User: An exposed phenylalanine stands out on one helix of the target, a response regulator from Desulfomicrobium. How does this helical minibinder meet it?

Target: MSANILVIDDEESIRFTFCKFLAEKGNNVCTSKNLLDSLLKMKETIYDVIIVDIILSDGCGFDVLKKVDRNEVETQVIIMTAYPTIETLDMSFEMHAADYIIKPIRQNELISSVNNIIQSKLSLRKKNSQQI

Starting binder: MSREERRERREEEEKRRRALRRAFQILKEKRSELREIREEAARRGMSADEVDARFKEIFRDFLDAFLEASPFLPPEEAETLFAIFRSLQ

Here is the predicted structure of the unmutated complex.
Amino acid sequence: MSANILVIDDEESIRFTFCKFLAEKGNNVCTSKNLLDSLLKMKETIYDVIIVDIILSDGCGFDVLKKVDRNEVETQVIIMTAYPTIETLDMSFEMHAADYIIKPIRQNELISSVNNIIQSKLSLRKKNSQQI
Amino acid sequence: MSREERRERREEEEKRRRALRRAFQILKEKRSELREIREEAARRGMSADEVDARFKEIFRDFLDAFLEASPFLPPEEAETLFAIFRSLQ
């Protein structure tokens, strides 16, 4: 259950809280306060899970999702928002976001979302290694 | 606005948020199921009737979940959600 996780949100309280919750579960958690910082970090590290707010001070969280190639199963992106709409849900779904979480989110719900993604990645690796 | 009106607005918005979150999970689940059927059909050479029966089962499951969620969504959001699912077929 250890993964490299990047949390992208311009609110310090969200970055601190999410980092605390996820790191307590044994994950390696980094945070970014804006889009530019996140893109620089993504050049240096391949993350297992990226959690990104749609609205960022210098851009849009969907740009992070766009950067991640759908065929590269190594990185899964969770879209998060305090302002859910059917349009952003549709876009998240069409762009193959791993989850669409709505703030405020309870600790157990956040942890479950991330754990489901990690378990899904492990299951796919097992299934692929068993196929010829 | 009154305290009662603020509480009712929060409750309605909470139901809408829960419905949207559930809707995303249903859409993701059904897309995965449809992909698995297509992969199995390619692997085994399933008949068109077999594939159609499996797709109809998935649509029925989606419809049940949609009917549980739609009362909590504005009509336009519910219509869009239904259209998204139909686009998967």

Expert: The binder's first and third helices surround that residue, target F93, and the first also reaches the target strand at D99 to I102. All structures and outcomes here come from computation, with no experimental test.

User: The starting design is the current lead. Binder R60, on the second helix, has no steady target contact. Is binding better after R to A at position 60?

Expert: Not better; predicted binding is about the same. A60 makes no contact either, though binder Q25 gains a hydrogen bond to target D99. The lead stays.

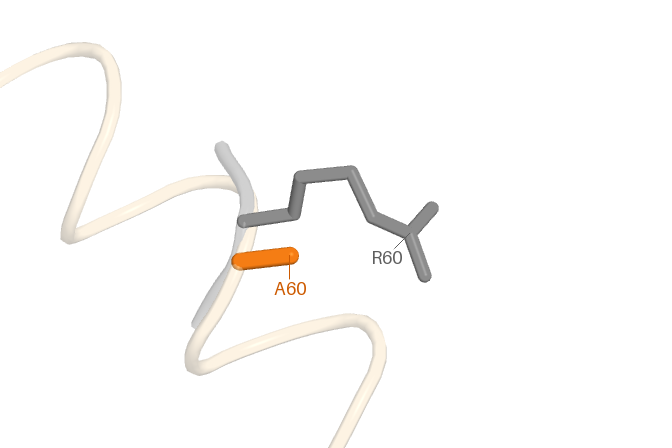
R to A at position 60, with no target residue nearby; close-ups show old side chains gray, new ones orange and target residues blue. Throughout, dashed lines are the polar contacts of just the one model drawn; the description keeps to bonds found in a majority of the models.

User: First-helix R21 forms salt bridges with target D99 and E109, hydrogen-bonds to Y100's backbone and rests on I101. Does R to K at position 21 tighten or loosen binding?

Expert: Loosens it greatly, by the prediction. K21 only grazes target D99 to I102. Lysine keeps the charge but probably cannot bridge several partners like arginine's broad tip.

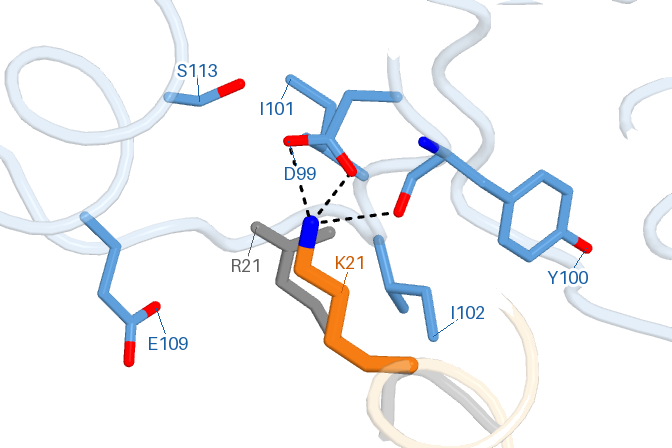
R to K at position 21, beside target D99 to I102 and E109.

User: Third-helix L88 lies against target F93. Give me a call on L to W at position 88: keep, cut or indifferent?

Expert: Cut; predicted binding worsens sharply. No reliable pose emerges, so new contacts are unknown. Tryptophan may be too bulky here.

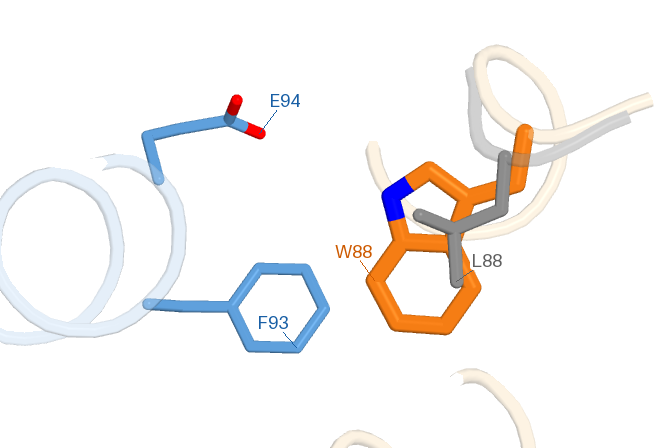
L to W at position 88, overlaid on the earlier pose by target F93 and E94.

User: Binder F24 nestles among target L89, S92, F93, A97, D99 and Y100; R31 meets F93 and H96; E77 touches I86. Do F to S at position 24, R to G at 31 and E to D at 77 weaken or strengthen the grip?

Expert: They weaken it greatly in the model. The binder sits differently, and none of the new residues holds a contact. Losing the ring plausibly matters, but the effects cannot be separated.

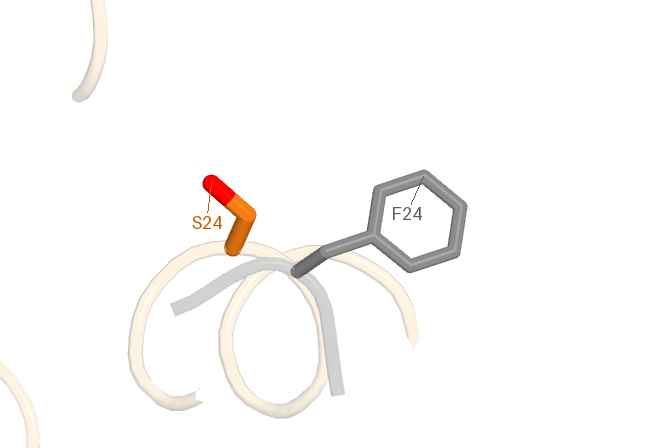
F to S at position 24, with the old binder overlaid on the new pose and no target residue nearby.

User: Back to R21 and its salt bridges with target D99 and E109. Is binding better after R to M at position 21?

Expert: No, it is predicted to be much worse, with no dependable pose. Taken with lysine, this suggests that neither length nor charge alone replaces arginine.

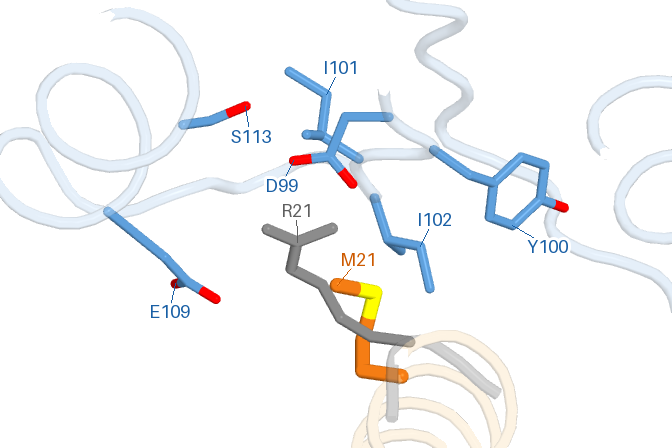
R to M at position 21, overlaid on the earlier pose by target D99 to I102 and E109.

User: Third-helix T80 rests on target I86. With T to M at position 80, is binding tightened or loosened?

Expert: Much loosened, by the look of the model, which cannot place the binder reliably. Methionine may be a poor match for the nearby target acids E87 and D90.

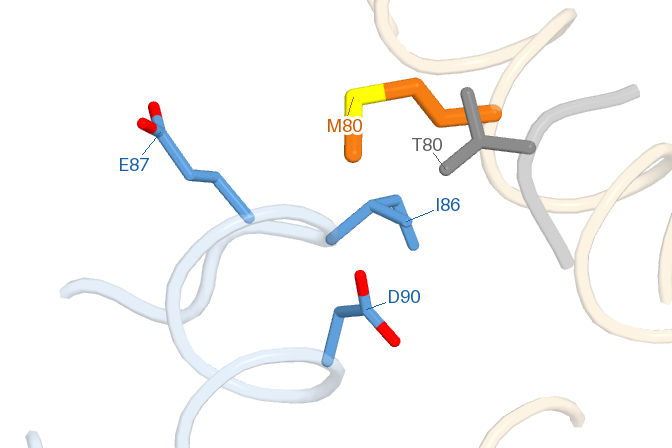
T to M at position 80, near target I86, E87 and D90.

User: Neighboring L81 just brushes target I86. Your call on L to F at position 81?

Expert: Cut; computed binding falls steeply. F81 still only brushes I86, while binder R31 loses its packing against target H96. These contacts do not readily explain so large a drop.

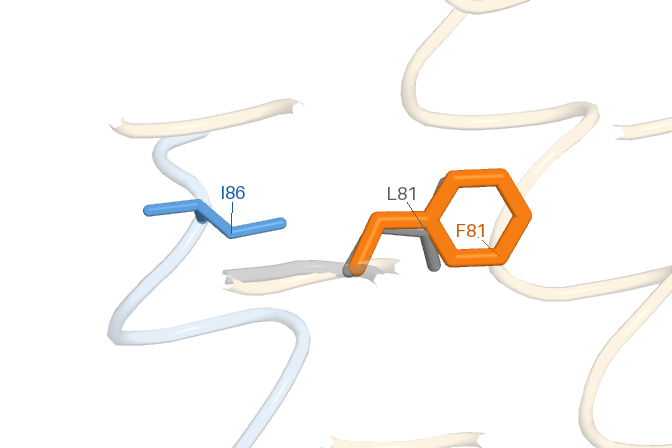
L to F at position 81, near target I86.

User: First-helix R16 hydrogen-bonds to the backbone of target P84. Does R to D at position 16 weaken or strengthen the grip?

Expert: It is predicted to weaken it severely, leaving the pose uncertain. Aspartate is short and cannot donate a hydrogen bond to a backbone carbonyl, which may be why.

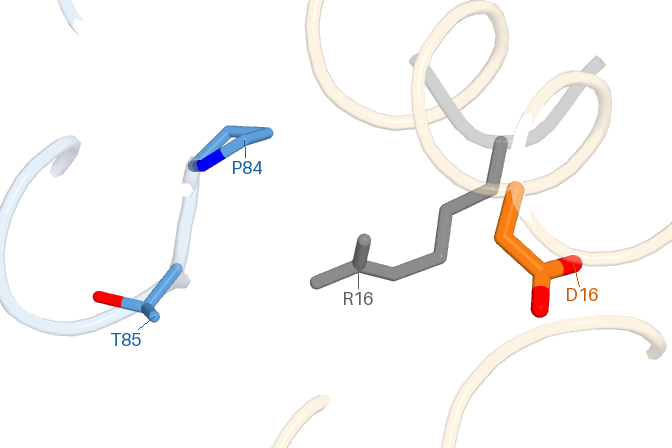
R to D at position 16, near target P84 and T85.

User: Binder R17 bonds to the backbone of target A82 and K103, F24 fills the patch beside target F93, and L88 touches that ring. Is binding better after R to E at position 17, F to L at 24 and L to F at 88?

Expert: No, far worse in the prediction, with no trustworthy pose. Reversed charge, reduced packing or added bulk could each contribute.

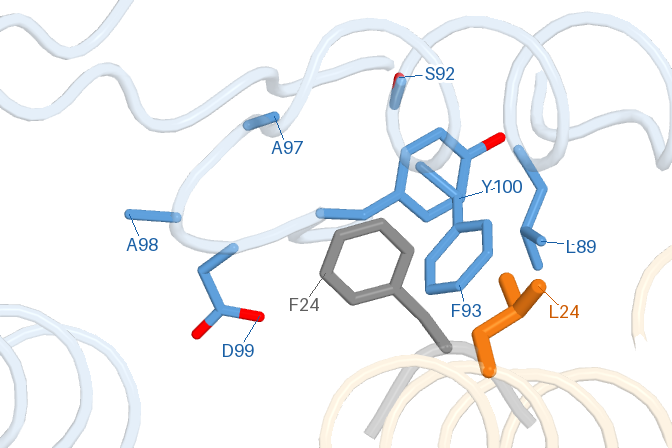
F to L at position 24, overlaid on the earlier pose among target L89, F93 and Y100.

User: First-helix L20 sits against target P84 and L89. Does L to Q at position 20 tighten or loosen binding?

Expert: The model has it far looser and finds no settled pose. A polar amide probably suits this greasy patch poorly.

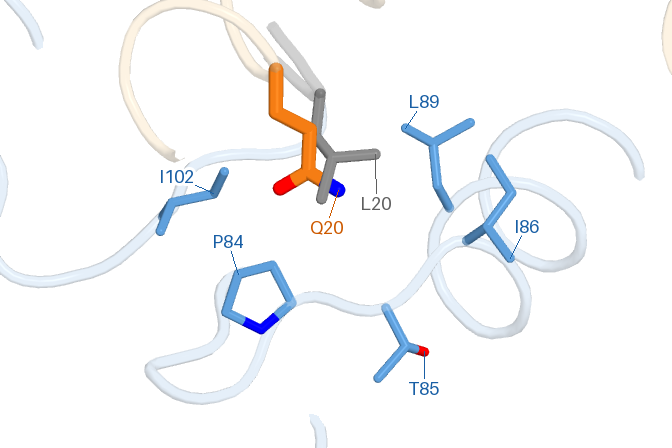
L to Q at position 20, overlaid on the earlier pose by target P84, I86 and L89.

User: Third-helix I84 contacts target D90 and F93. Keep, cut or indifferent on I to R at position 84?

Expert: Keep; predicted binding improves, and this design becomes the current lead. R84 still lies against F93 and forms salt bridges with target D90 and E94, while binder L20 picks up target I86. Arginine's stem likely preserves the packing as its tip pairs with the acids.

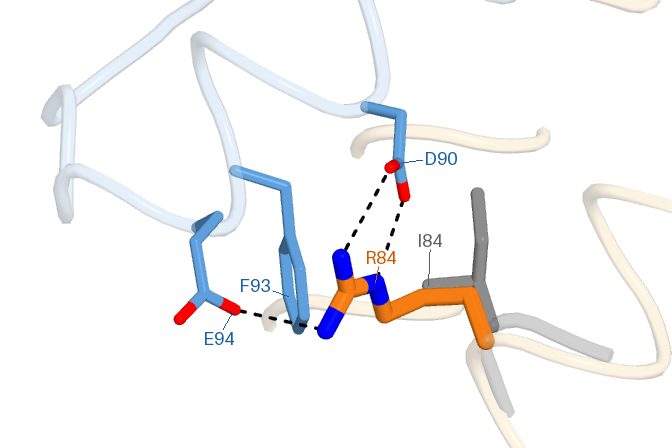
I to R at position 84, beside target D90, F93 and E94.

User: In that lead, R31 bonds to target F93's backbone and touches H96, while T80 and, faintly, L81 meet I86. Do R to H at position 31, T to Q at 80 and L to D at 81 weaken or strengthen the grip?

Expert: They weaken it greatly, as computed, and the pose is unresolved. Histidine may lack reach, or aspartate may disturb helix packing; neither is isolated.

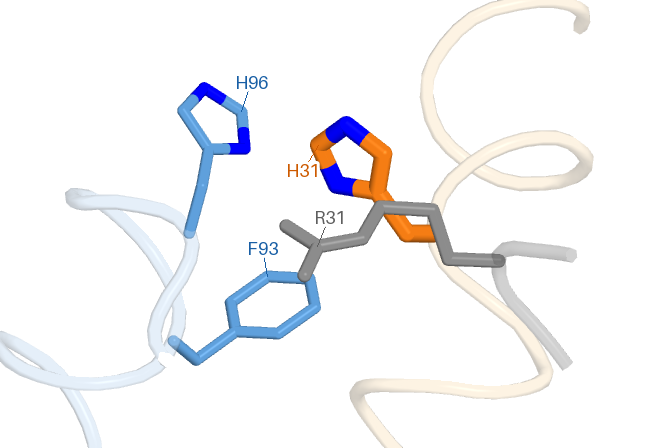
R to H at position 31, near target F93 and H96.

User: First-helix I26 and second-helix A48 and R60 have no steady target contacts. Is binding better after I to L at position 26, A to E at 48 and R to A at 60?

Expert: Not better; essentially unchanged in the model. The replacements also stay clear of the target, which probably explains it. They are not carried forward.

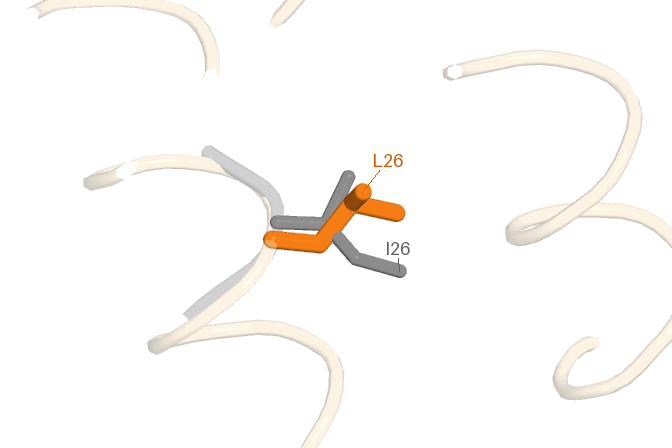
I to L at position 26, with no target residue nearby.

User: Binder L20 now touches target P84, I86 and L89, E77 touches I86, and E36 makes no steady contact. With L to Q at position 20, E to Y at 36 and E to V at 77, is binding tightened or loosened?

Expert: Greatly loosened, the prediction suggests, with no reliable pose. Q20 is already damaging alone, so this says little about the others.

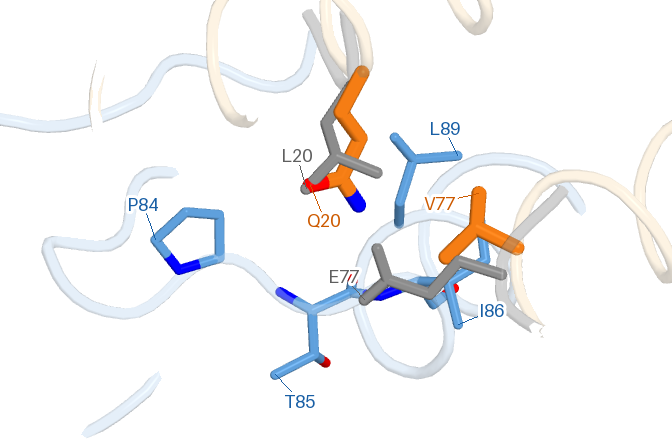
L to Q at position 20 and E to V at 77, overlaid on the earlier pose near target P84, I86 and L89.

User: Binder E12 and I58 lie off the interface, and T80 rests on target I86. Your call on E to A at position 12, I to V at 58 and T to R at 80?

Expert: Keep; modelled binding improves, and all three enter the current lead. R80 lies along target I86 and E87 and forms salt bridges with E87 and D90, while A12 and V58 make no steady contact. The charge pairing, which methionine cannot offer, is a plausible cause, though R80 is never tried alone.

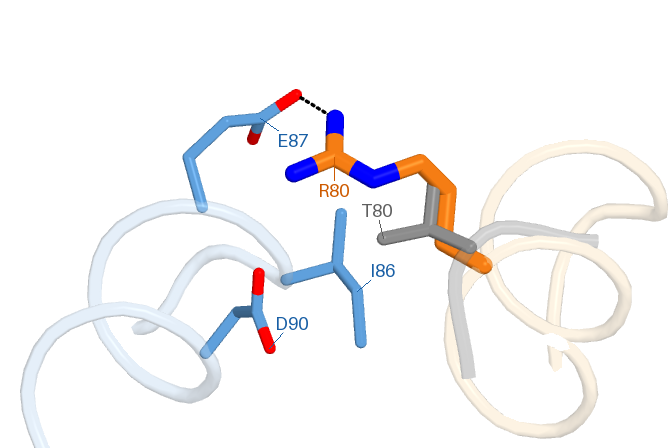
T to R at position 80, beside target I86, E87 and D90.

User: Binder L88 still meets target F93. Does L to F at position 88, by itself, weaken or strengthen the grip?

Expert: It weakens the predicted grip greatly. F88 still touches F93, so the contacts give no explanation. Taken with tryptophan, it hints that aromatic bulk fits badly.

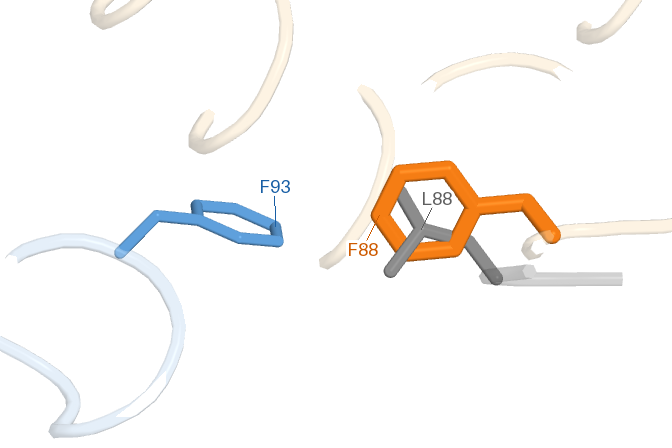
L to F at position 88, beside target F93.

User: Second-helix E57 has no steady target contact. Is binding better after E to I at position 57?

Expert: Not better; predicted binding is about level, probably because I57 also misses the target. The lead stays.

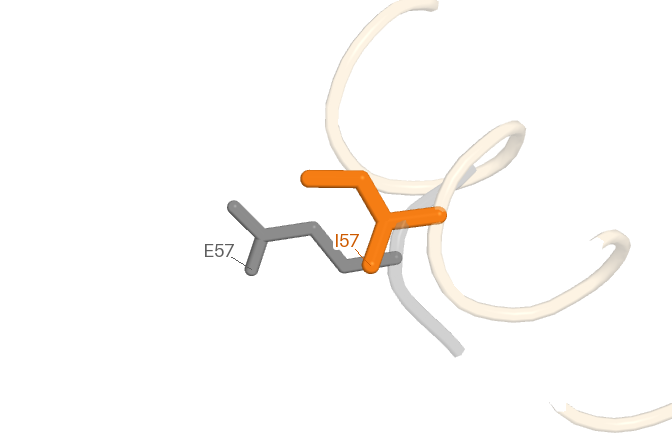
E to I at position 57, with no target residue nearby.

User: Binder L27 touches target F93, K28 bonds to A98's backbone and rests against it, and L81 now has no steady contact. Do L to V at position 27, K to Q at 28 and L to Y at 81 tighten or loosen binding?

Expert: They loosen it sharply in the model, leaving no convincing pose. Shorter side chains may fall short of the target, and tyrosine may share phenylalanine's trouble at 81, but the blame cannot be divided.

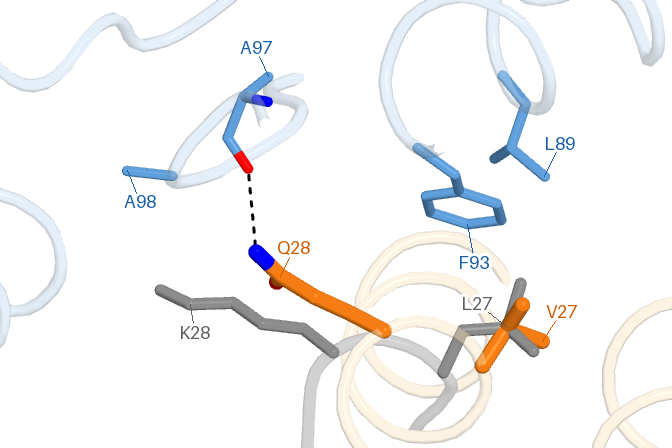
L to V at position 27 and K to Q at 28, near target L89, F93, A97 and A98.

User: Which design comes out best, and what does this target want?

Expert: The best carries A12, V58, R80 and R84, and is predicted to bind better than the start: MSREERRERREAEEKRRRALRRAFQILKEKRSELREIREEAARRGMSADEVDARFKEVFRDFLDAFLEASPFLPPEEAERLFARFRSLQ

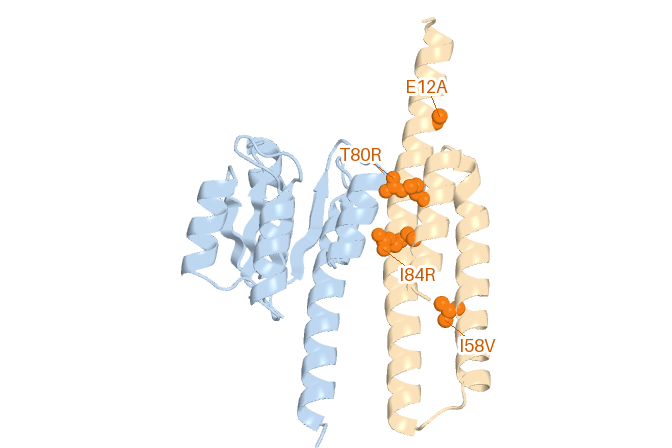
The final complex, with the target pale blue, the binder pale orange and changed side chains as orange spheres.

The predictions favor a nonpolar center over target P84, L89 and F93, made by binder L20, F24, L27 and L88. Around it they favor arginines: R21 for target D99 and E109, R80 and R84 for the acidic run of E87, D90 and E94, and R16 for the backbone of P84. Binder R17, K28 and R31 also bond to target backbone, though they, like F24 and L27, are changed only in combinations.

They disfavor aromatic rings at binder positions 81 and 88, glutamine at 20, aspartate at 16, methionine at 80, and lysine or methionine at 21. The second-helix positions tried appear tolerant, while the predicted gains come with long, positive side chains that keep their packing and reach the target's acids.